Biochemist: The target is a fimbrial protein from Yersiniaceae: MTLKGGLRAPPPCTISDGGTLAIEFGDRVGINKVNGENYRQKVDYTIRCDSPGALPWEVVLMVKGTATAFDKTAVQTNKTDLGIRLYQNGASLLINSAIKVDPANPPRLEAVPVAKPGATLTEGAFSATATLQANYQ

The starting minibinder is: QNKNIPDNDASLVLGLNYLWKSKDGDGELKEEDFKIMEALIAKVSPKERKAMEKIKARKRKEYEAYKAAKQ

A model of the two together, with the target as the first chain:
């Protein structure tokens, strides 16, 4: 739908003041204990959206990044067979897919390490990065 | 190496953790492990790098304290 005189972009939303959200999964993440349930962590974030005026804009939230080949709800780490799965309000969250949200009551986000089924994980340091964004749509 | 992350978006750093081989996860970090962490940090944006460097520094401090306590 094209609004009359409304081809202007909606005002921005800001996540956590545009900062960095660093999530650690505990001091000792054991290879044999990575099962998509252990080491689960809350992602504490805030959403602030400037008022769109009287227009009926909806807010969407998205995690942008590289999804693993084996699980499109997990962000790829430096280890091929290790991903970080994301949940919103307990439900799977597809990487690179927007979901509708109420910015006054944003969904609870959680992250948890997951392994490719059948893989043998290797010892070592791991990390993944992604971008968390909210926009009017 | 630098990502173009809009000022309004947040960067997620998921990890800078260590994955341990043993059943109980009770290994010790080695100097080589910190080199791996350095390589990971080198691949991220400046905004993410600052956060990851802080995590790495804390882990080194904890590692050195742990070694001293075990003597």
């Amino acid at each position: 739908m094209t609004l009359k005189g409304g081809l202007r972009a909606p005002p921005p939303c800001t996540i956590s003041d545009g900062g960095t959200l660093a999530i650690e999964f505990g001091d000792r993440v054991g290879i044999n204990k990575v099962n998509g349930e252990n080491y689960r962590q809350k992602v504490d974030y805030t959403i602030r959206c400037d008022s769109p005026g009287a227009l009926p804009w909806e807010v969407v939230l998205m995690v942008k990044g590289t999804a693993t080949a084996f699980d499109k709800t997990a962000v790829q780490t430096n280890k091929t067979d290790l991903g970080i799965r994301l949940y919103q309000n307990g439900a799977s969250l597809l990487i690179n897919s927007a979901i509708k949200v109420d910015p006054a009551n944003p969904p609870r986000l959680e992250a948890v390490p997951v392994a490719k089924p059948g893989a043998t994980l290797t010892e070592g340091a791991f990390s993944a990065t992604a971008t968390l964004q909210a926009n009017y749509q | 190496q630098n990502k173009n992350i809009p000022d309004n978006d947040a960067s997620l750093v998921l990890g800078l953790n260590y994955l341990w081989k043993s059943k109980d996860g009770d290994g010790e970090l080695k100097e080589e492990d910190f080199k791996i962490m350095e390589a990971l940090i080198a691949k991220v944006s400046p905004k993410e790098r600052k956060a990851m460097e802080k995590i790495k520094a804390r882990k080194r401090k904890e590692y050195e304290a742990y070694k001293a306590a075990k003597q």

Structural biologist: All structures and outcomes here come from a model that predicts and scores the interface, with no experimental confirmation.

Biochemist: The first round swaps L to F at position 40 and E to D at position 48. Binder L40 rests against target N78, A125 and F126, and binder E48 against target T129. What happens?

Structural biologist: The design ranks lower than the start. F40 keeps target N78 but shifts toward S127, A128 and T129, while D48 only grazes the target. The ring may be too bulky or the aspartate too short, but their effects can't be separated.

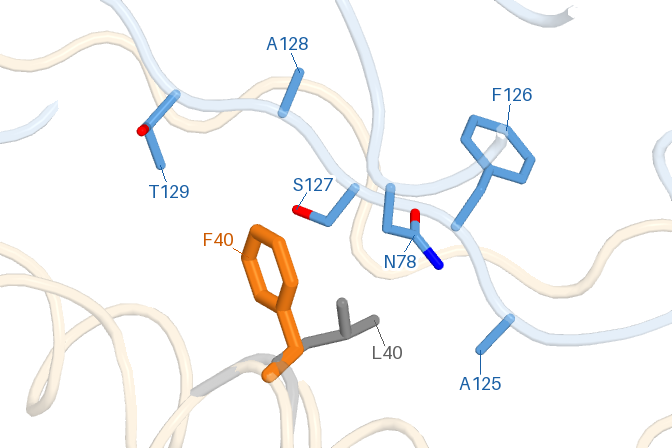
L to F at binder position 40, with the old side chain gray, the new one orange, and target residues including N78, A125 and F126 blue. The close-ups each come from a single predicted structure, whose polar contacts are dashed; some don't hold up in repeat predictions, and the text doesn't count them.

Biochemist: What about L to P at position 19? This leucine in the binder's second strand touches target V29, I31, K79, L121 and F126, and its backbone pairs with G124.

Structural biologist: It is inferior by the score. P19 touches only target G124, without the hydrogen bond. Proline lacks both an amide hydrogen and leucine's reach, so it probably spoils strand pairing and hydrophobic packing together.

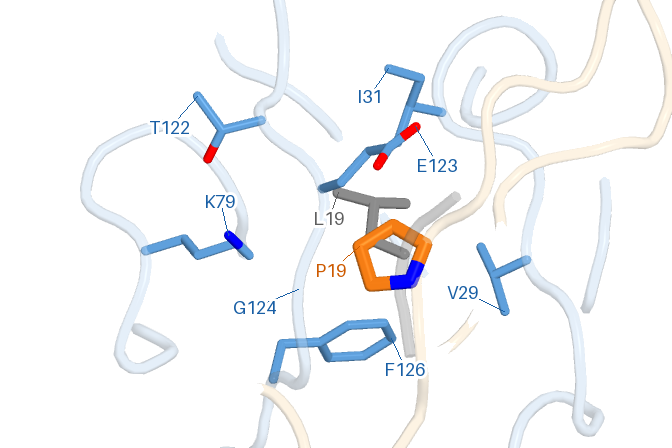
L to P at binder position 19, near target V29, I31, G124 and F126.

Biochemist: Next are E to Y at position 48 and R to V at position 58, in the binder's second helix. E48 contacts target T129, and R58 forms a salt bridge with target E24.

Structural biologist: That pair ranks lower. Y48 still meets target T129, but V58 has no consistent partner. Losing the salt bridge is a plausible cost, though the tyrosine could also contribute.

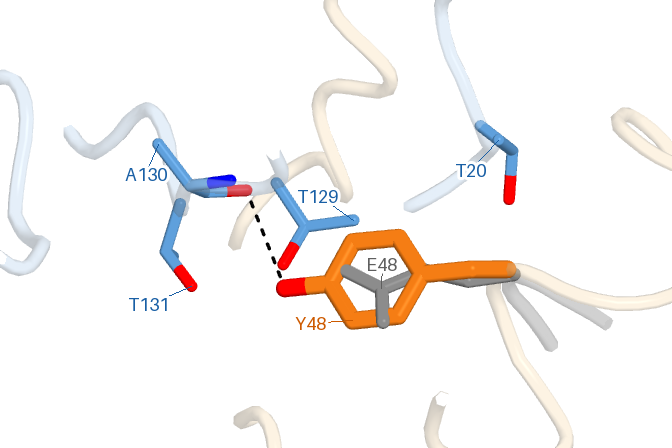
E to Y at binder position 48, with target T20, T129, A130 and T131.

Biochemist: And N to D at position 8 with K to R at position 21, both in loops? Binder N8 hydrogen-bonds to target T14 and I15, while binder K21 lies against target E123.

Structural biologist: The result ranks lower. D8 preserves those bonds, whereas R21 only brushes target I31, N32 and E123. The looser contact or the added negative charge might matter, but neither is isolated.

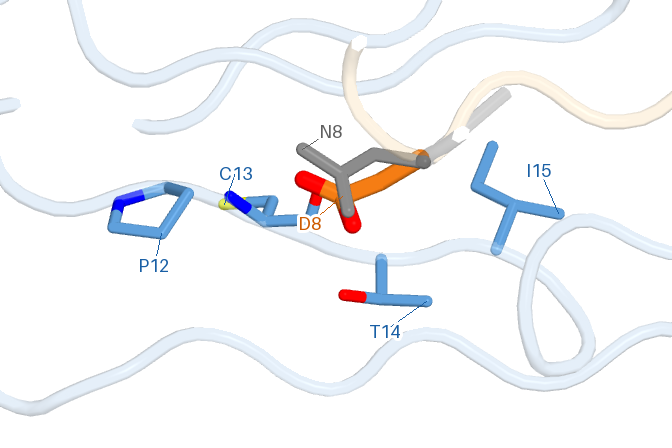
N to D at binder position 8, beside target P12, C13, T14 and I15.

Biochemist: How about D to I at position 9 and E to T at position 48? D9, in the binder's first strand, touches target T131 and Q133, and binder E48 touches target T129.

Structural biologist: By the score, this is inferior. I9 keeps both neighbors, but T48 hardly reaches target T129, and binder N8 moves its backbone bond from target I15 to A134. Either swap could be responsible.

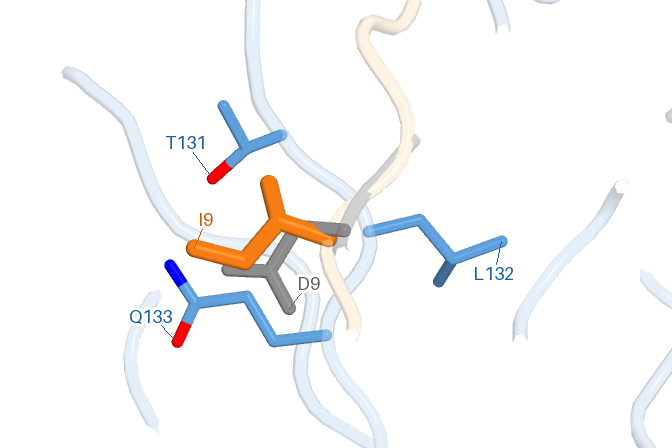
D to I at binder position 9, alongside target T131, L132 and Q133.

Biochemist: Then comes W to F at position 20. This binder loop residue leans on target R28 and makes backbone bonds with V29 and I31.

Structural biologist: It ranks higher and becomes the current lead. F20 has the same contacts, so they don't explain the gain. Perhaps the smaller ring fits more easily against the arginine.

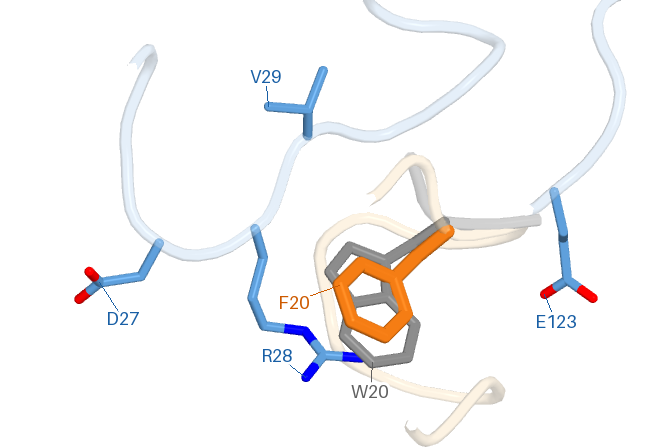
W to F at binder position 20, near target D27, R28, V29 and E123.

Biochemist: With F20 carried forward, what does D to E at position 9 do? The aspartate sits against target T131 and Q133.

Structural biologist: It ranks lower than the current lead, even though E9 forms a salt bridge with target K64 and a hydrogen bond with Q133. Nearby, binder N8 leaves target T14 and I15 for A134. That rearrangement might carry a cost, but the contacts give no clear explanation.

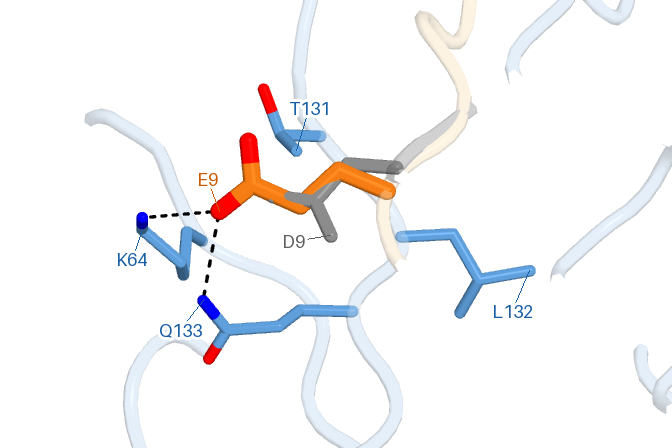
D to E at binder position 9, with target K64, T131 and Q133.

Biochemist: What about N to G at position 17, in the binder's second strand? The asparagine hydrogen-bonds to the backbone of target F25 and G26 and touches V29 and F126.

Structural biologist: The ranking is essentially unchanged, so the current lead stays. G17 retains only the backbone pairing with target F126, while binder Y18 gains a backbone bond to target V29. The asparagine side chain appears dispensable.

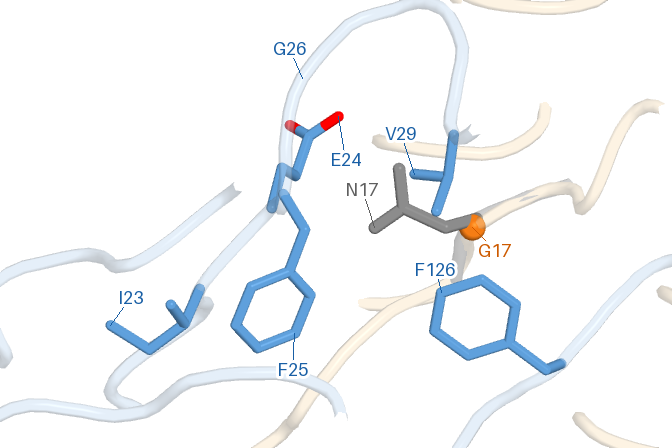
N to G at binder position 17, near target F25, G26, V29 and F126.

Biochemist: The next round combines N to G at position 17 with I to E at position 36. N17 has those same contacts, and I36, in the binder's first helix, just grazes target A125.

Structural biologist: This is superior by the score, and both swaps join F20 in the current lead. E36 settles against target G124 and A125 and hydrogen-bonds to the A125 backbone. Binder E28 and R58 also gain salt bridges to target R28 and D27, respectively. Since G17 alone is neutral, the glutamate probably drives the gain, perhaps with glycine's help, by making a polar bond that isoleucine's side chain cannot.

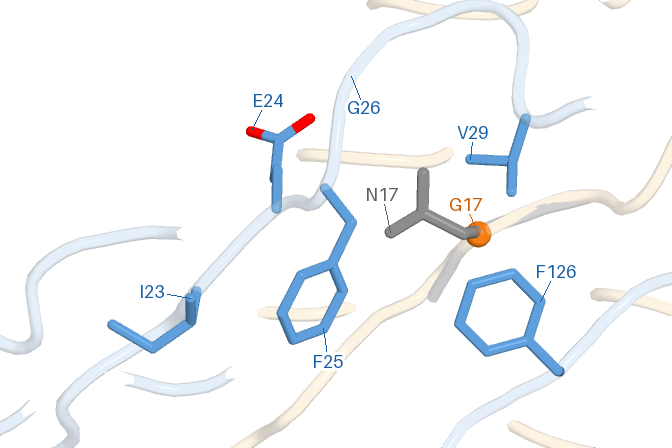
N to G at binder position 17, with target I23, E24, F25, G26, V29 and F126.

Biochemist: And K to D at position 21, where the binder's lysine lies against target E123?

Structural biologist: That ranks lower. D21 makes only glancing contact with target I31 and E123. A short, acidic side chain probably suits the neighboring glutamate poorly. Charge may not be everything, since arginine also makes little contact here.

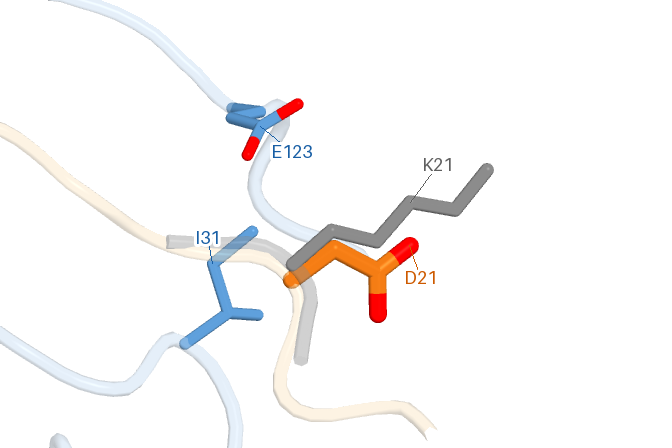
K to D at binder position 21, beside target I31 and E123.

Biochemist: Now take L to N at position 40 with E to S at position 48. The leucine contacts target N78, A125 and F126, and the glutamate contacts target T129.

Structural biologist: The design ranks far lower. Binder N40 keeps only target N78, and S48 scarcely reaches target T20 and T129. Lost hydrophobic packing could explain it, although this round alone can't divide the blame.

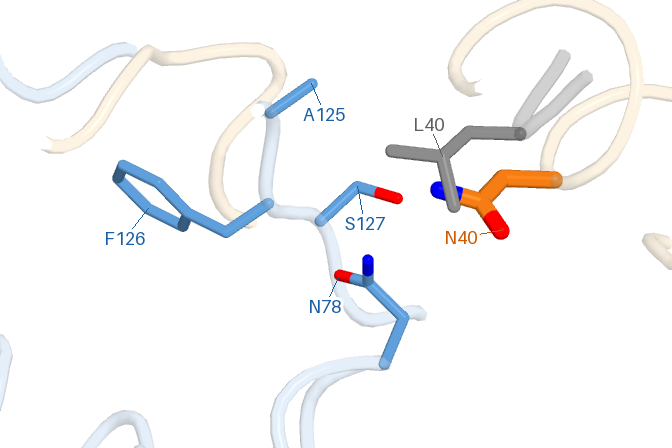
L to N at binder position 40, near target N78, A125, F126 and S127.

Biochemist: What of L to H at position 16 with R to S at position 58? Binder L16, in a loop, lightly touches target F126 and S127, while binder R58 bridges to target E24 and D27.

Structural biologist: It is far inferior by the score. The prediction can't place the binder reliably, so there are no new contacts to interpret. Removing the salt bridges or disturbing the loop between the binder's strands might be the cause.

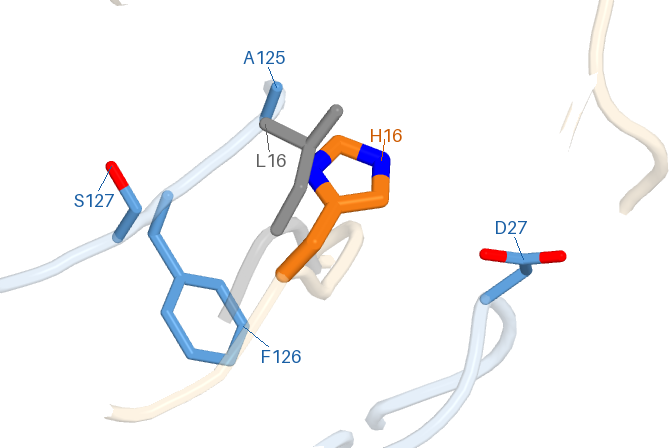
L to H at binder position 16, with target D27, A125, F126 and S127.

Biochemist: How does L to N at position 40 fare alone, replacing the leucine that meets target N78, A125 and F126?

Structural biologist: It ranks far lower. Binder N40 merely skims target N78 and S127, and binder L14 loses target F25. So this swap suffices for a large drop. With phenylalanine also appearing in a lower-ranked pair, the patch seems to prefer a medium-sized hydrophobic side chain.

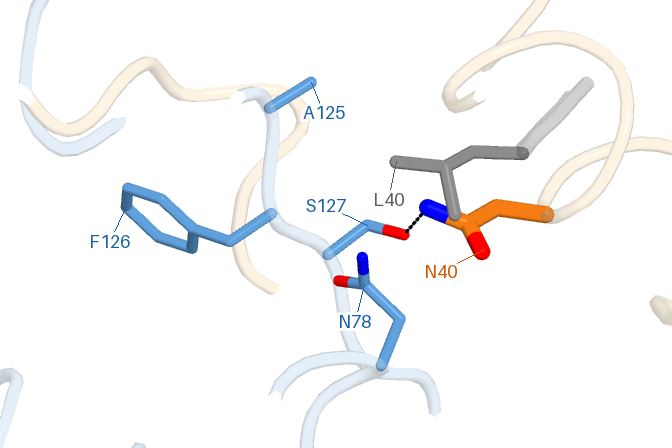
L to N at binder position 40, alongside target N78, A125, F126 and S127.

Biochemist: And R to Y at position 58, where the binder's arginine pairs with target E24 and D27?

Structural biologist: The score marks it as inferior. Y58 hardly contacts either acid. A neutral ring can't replace the salt bridges, which suggests positive charge matters here, consistent with the valine and serine rounds.

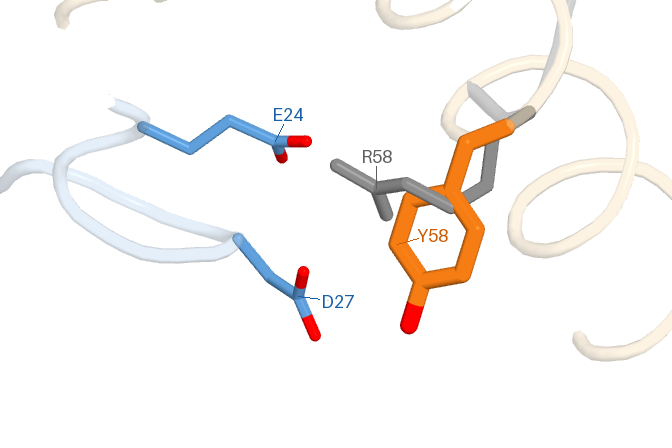
R to Y at binder position 58, near target E24 and D27.

Biochemist: Next, E to S at position 28 and E to F at position 36. Binder loop residue E28 bridges to target R28, and binder E36 touches target G124 and bonds to the A125 backbone.

Structural biologist: Together they rank far lower. S28 has no lasting contact, and F36 rests on target A125 without the hydrogen bond. Each swap removes a carboxylate's polar interaction, so either or both may account for the drop.

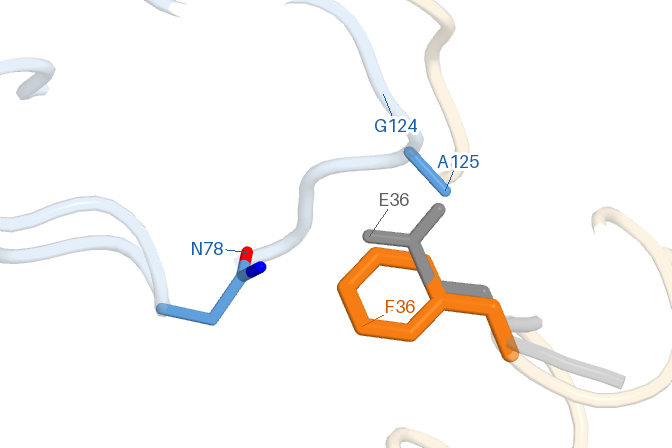
E to F at binder position 36, with target N78, G124 and A125.

Biochemist: What about A to R at position 51? That alanine in the binder's second helix only brushes target T20 and A22.

Structural biologist: Against the current lead, it ranks far lower. R51 now lies against target A22, and the contacts don't explain the fall. A long, charged side chain may be hard to accommodate where the helix approaches the target strand.

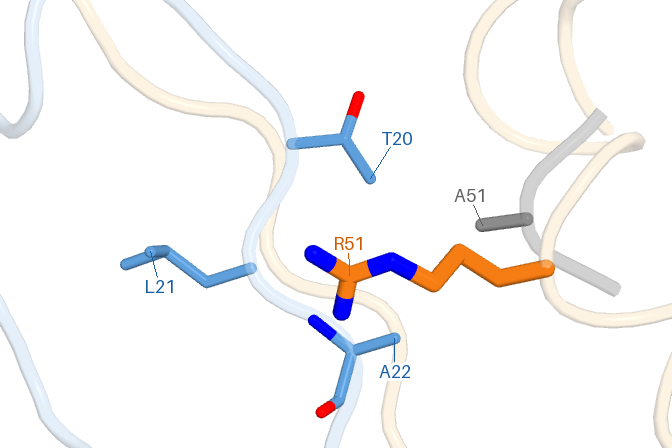
A to R at binder position 51, beside target T20, L21 and A22.

Biochemist: And D to E at position 9 with E to A at position 62? Binder D9 touches target T131 and hydrogen-bonds to Q133. E62, in the binder's second helix, sits close to target D27, another acid.

Structural biologist: The pair ranks higher and becomes the current lead. E9 adds the salt bridge to target K64, binder N8 shifts to target A134 and N135, and A62 only grazes target D27. Because E9 alone ranks lower on an earlier lead, relief of charge repulsion at position 62 is a plausible reason. But A62 never appears alone, so the gain belongs to the pair.

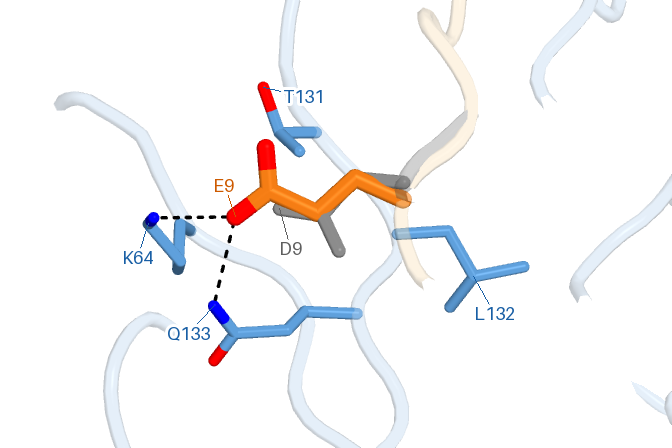
D to E at binder position 9, near target K64, T131, L132 and Q133.

Biochemist: Which design is best overall?

Structural biologist: That one, carrying E9, G17, F20, E36 and A62. It ranks far higher than the start, and its interface is predicted with confidence. Its sequence is: QNKNIPDNEASLVLGLGYLFKSKDGDGELKEEDFKEMEALIAKVSPKERKAMEKIKARKRKAYEAYKAAKQ

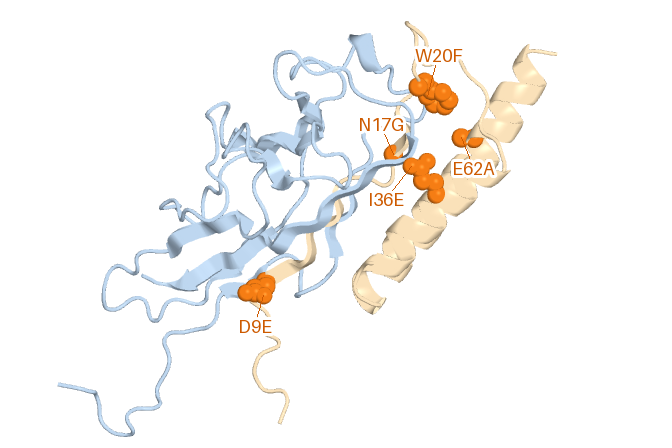
The whole final complex, with the target pale blue, the binder pale orange, and side chains that differ from the start as orange spheres.

Biochemist: So what does this target want from a binder?

Structural biologist: The predictions favor an extended segment, roughly binder positions 7 to 20, whose backbone pairs with the target on both sides. Hydrophobic side chains fill the space between: binder A10, L12 and L14, which no round varies, and L19, against target V29, I31, L121 and F126. Phenylalanine is preferred to tryptophan at binder position 20, and lysine to aspartate at 21.

On the binder's helices, they favor leucine at 40, glutamate at 36 to bond with the target's A125 backbone, and a small residue at 51. Facing acidic target E24 and D27, they favor arginine at 58 and alanine at 62, the latter together with glutamate at 9 near target K64. Binder E48 is reasonable to keep, though it only ever changes in pairs.

The things to avoid in the binder, by these predictions, are proline at 19, a polar residue at 40, a bulky charged one at 51, and loss of the positive charge at 58.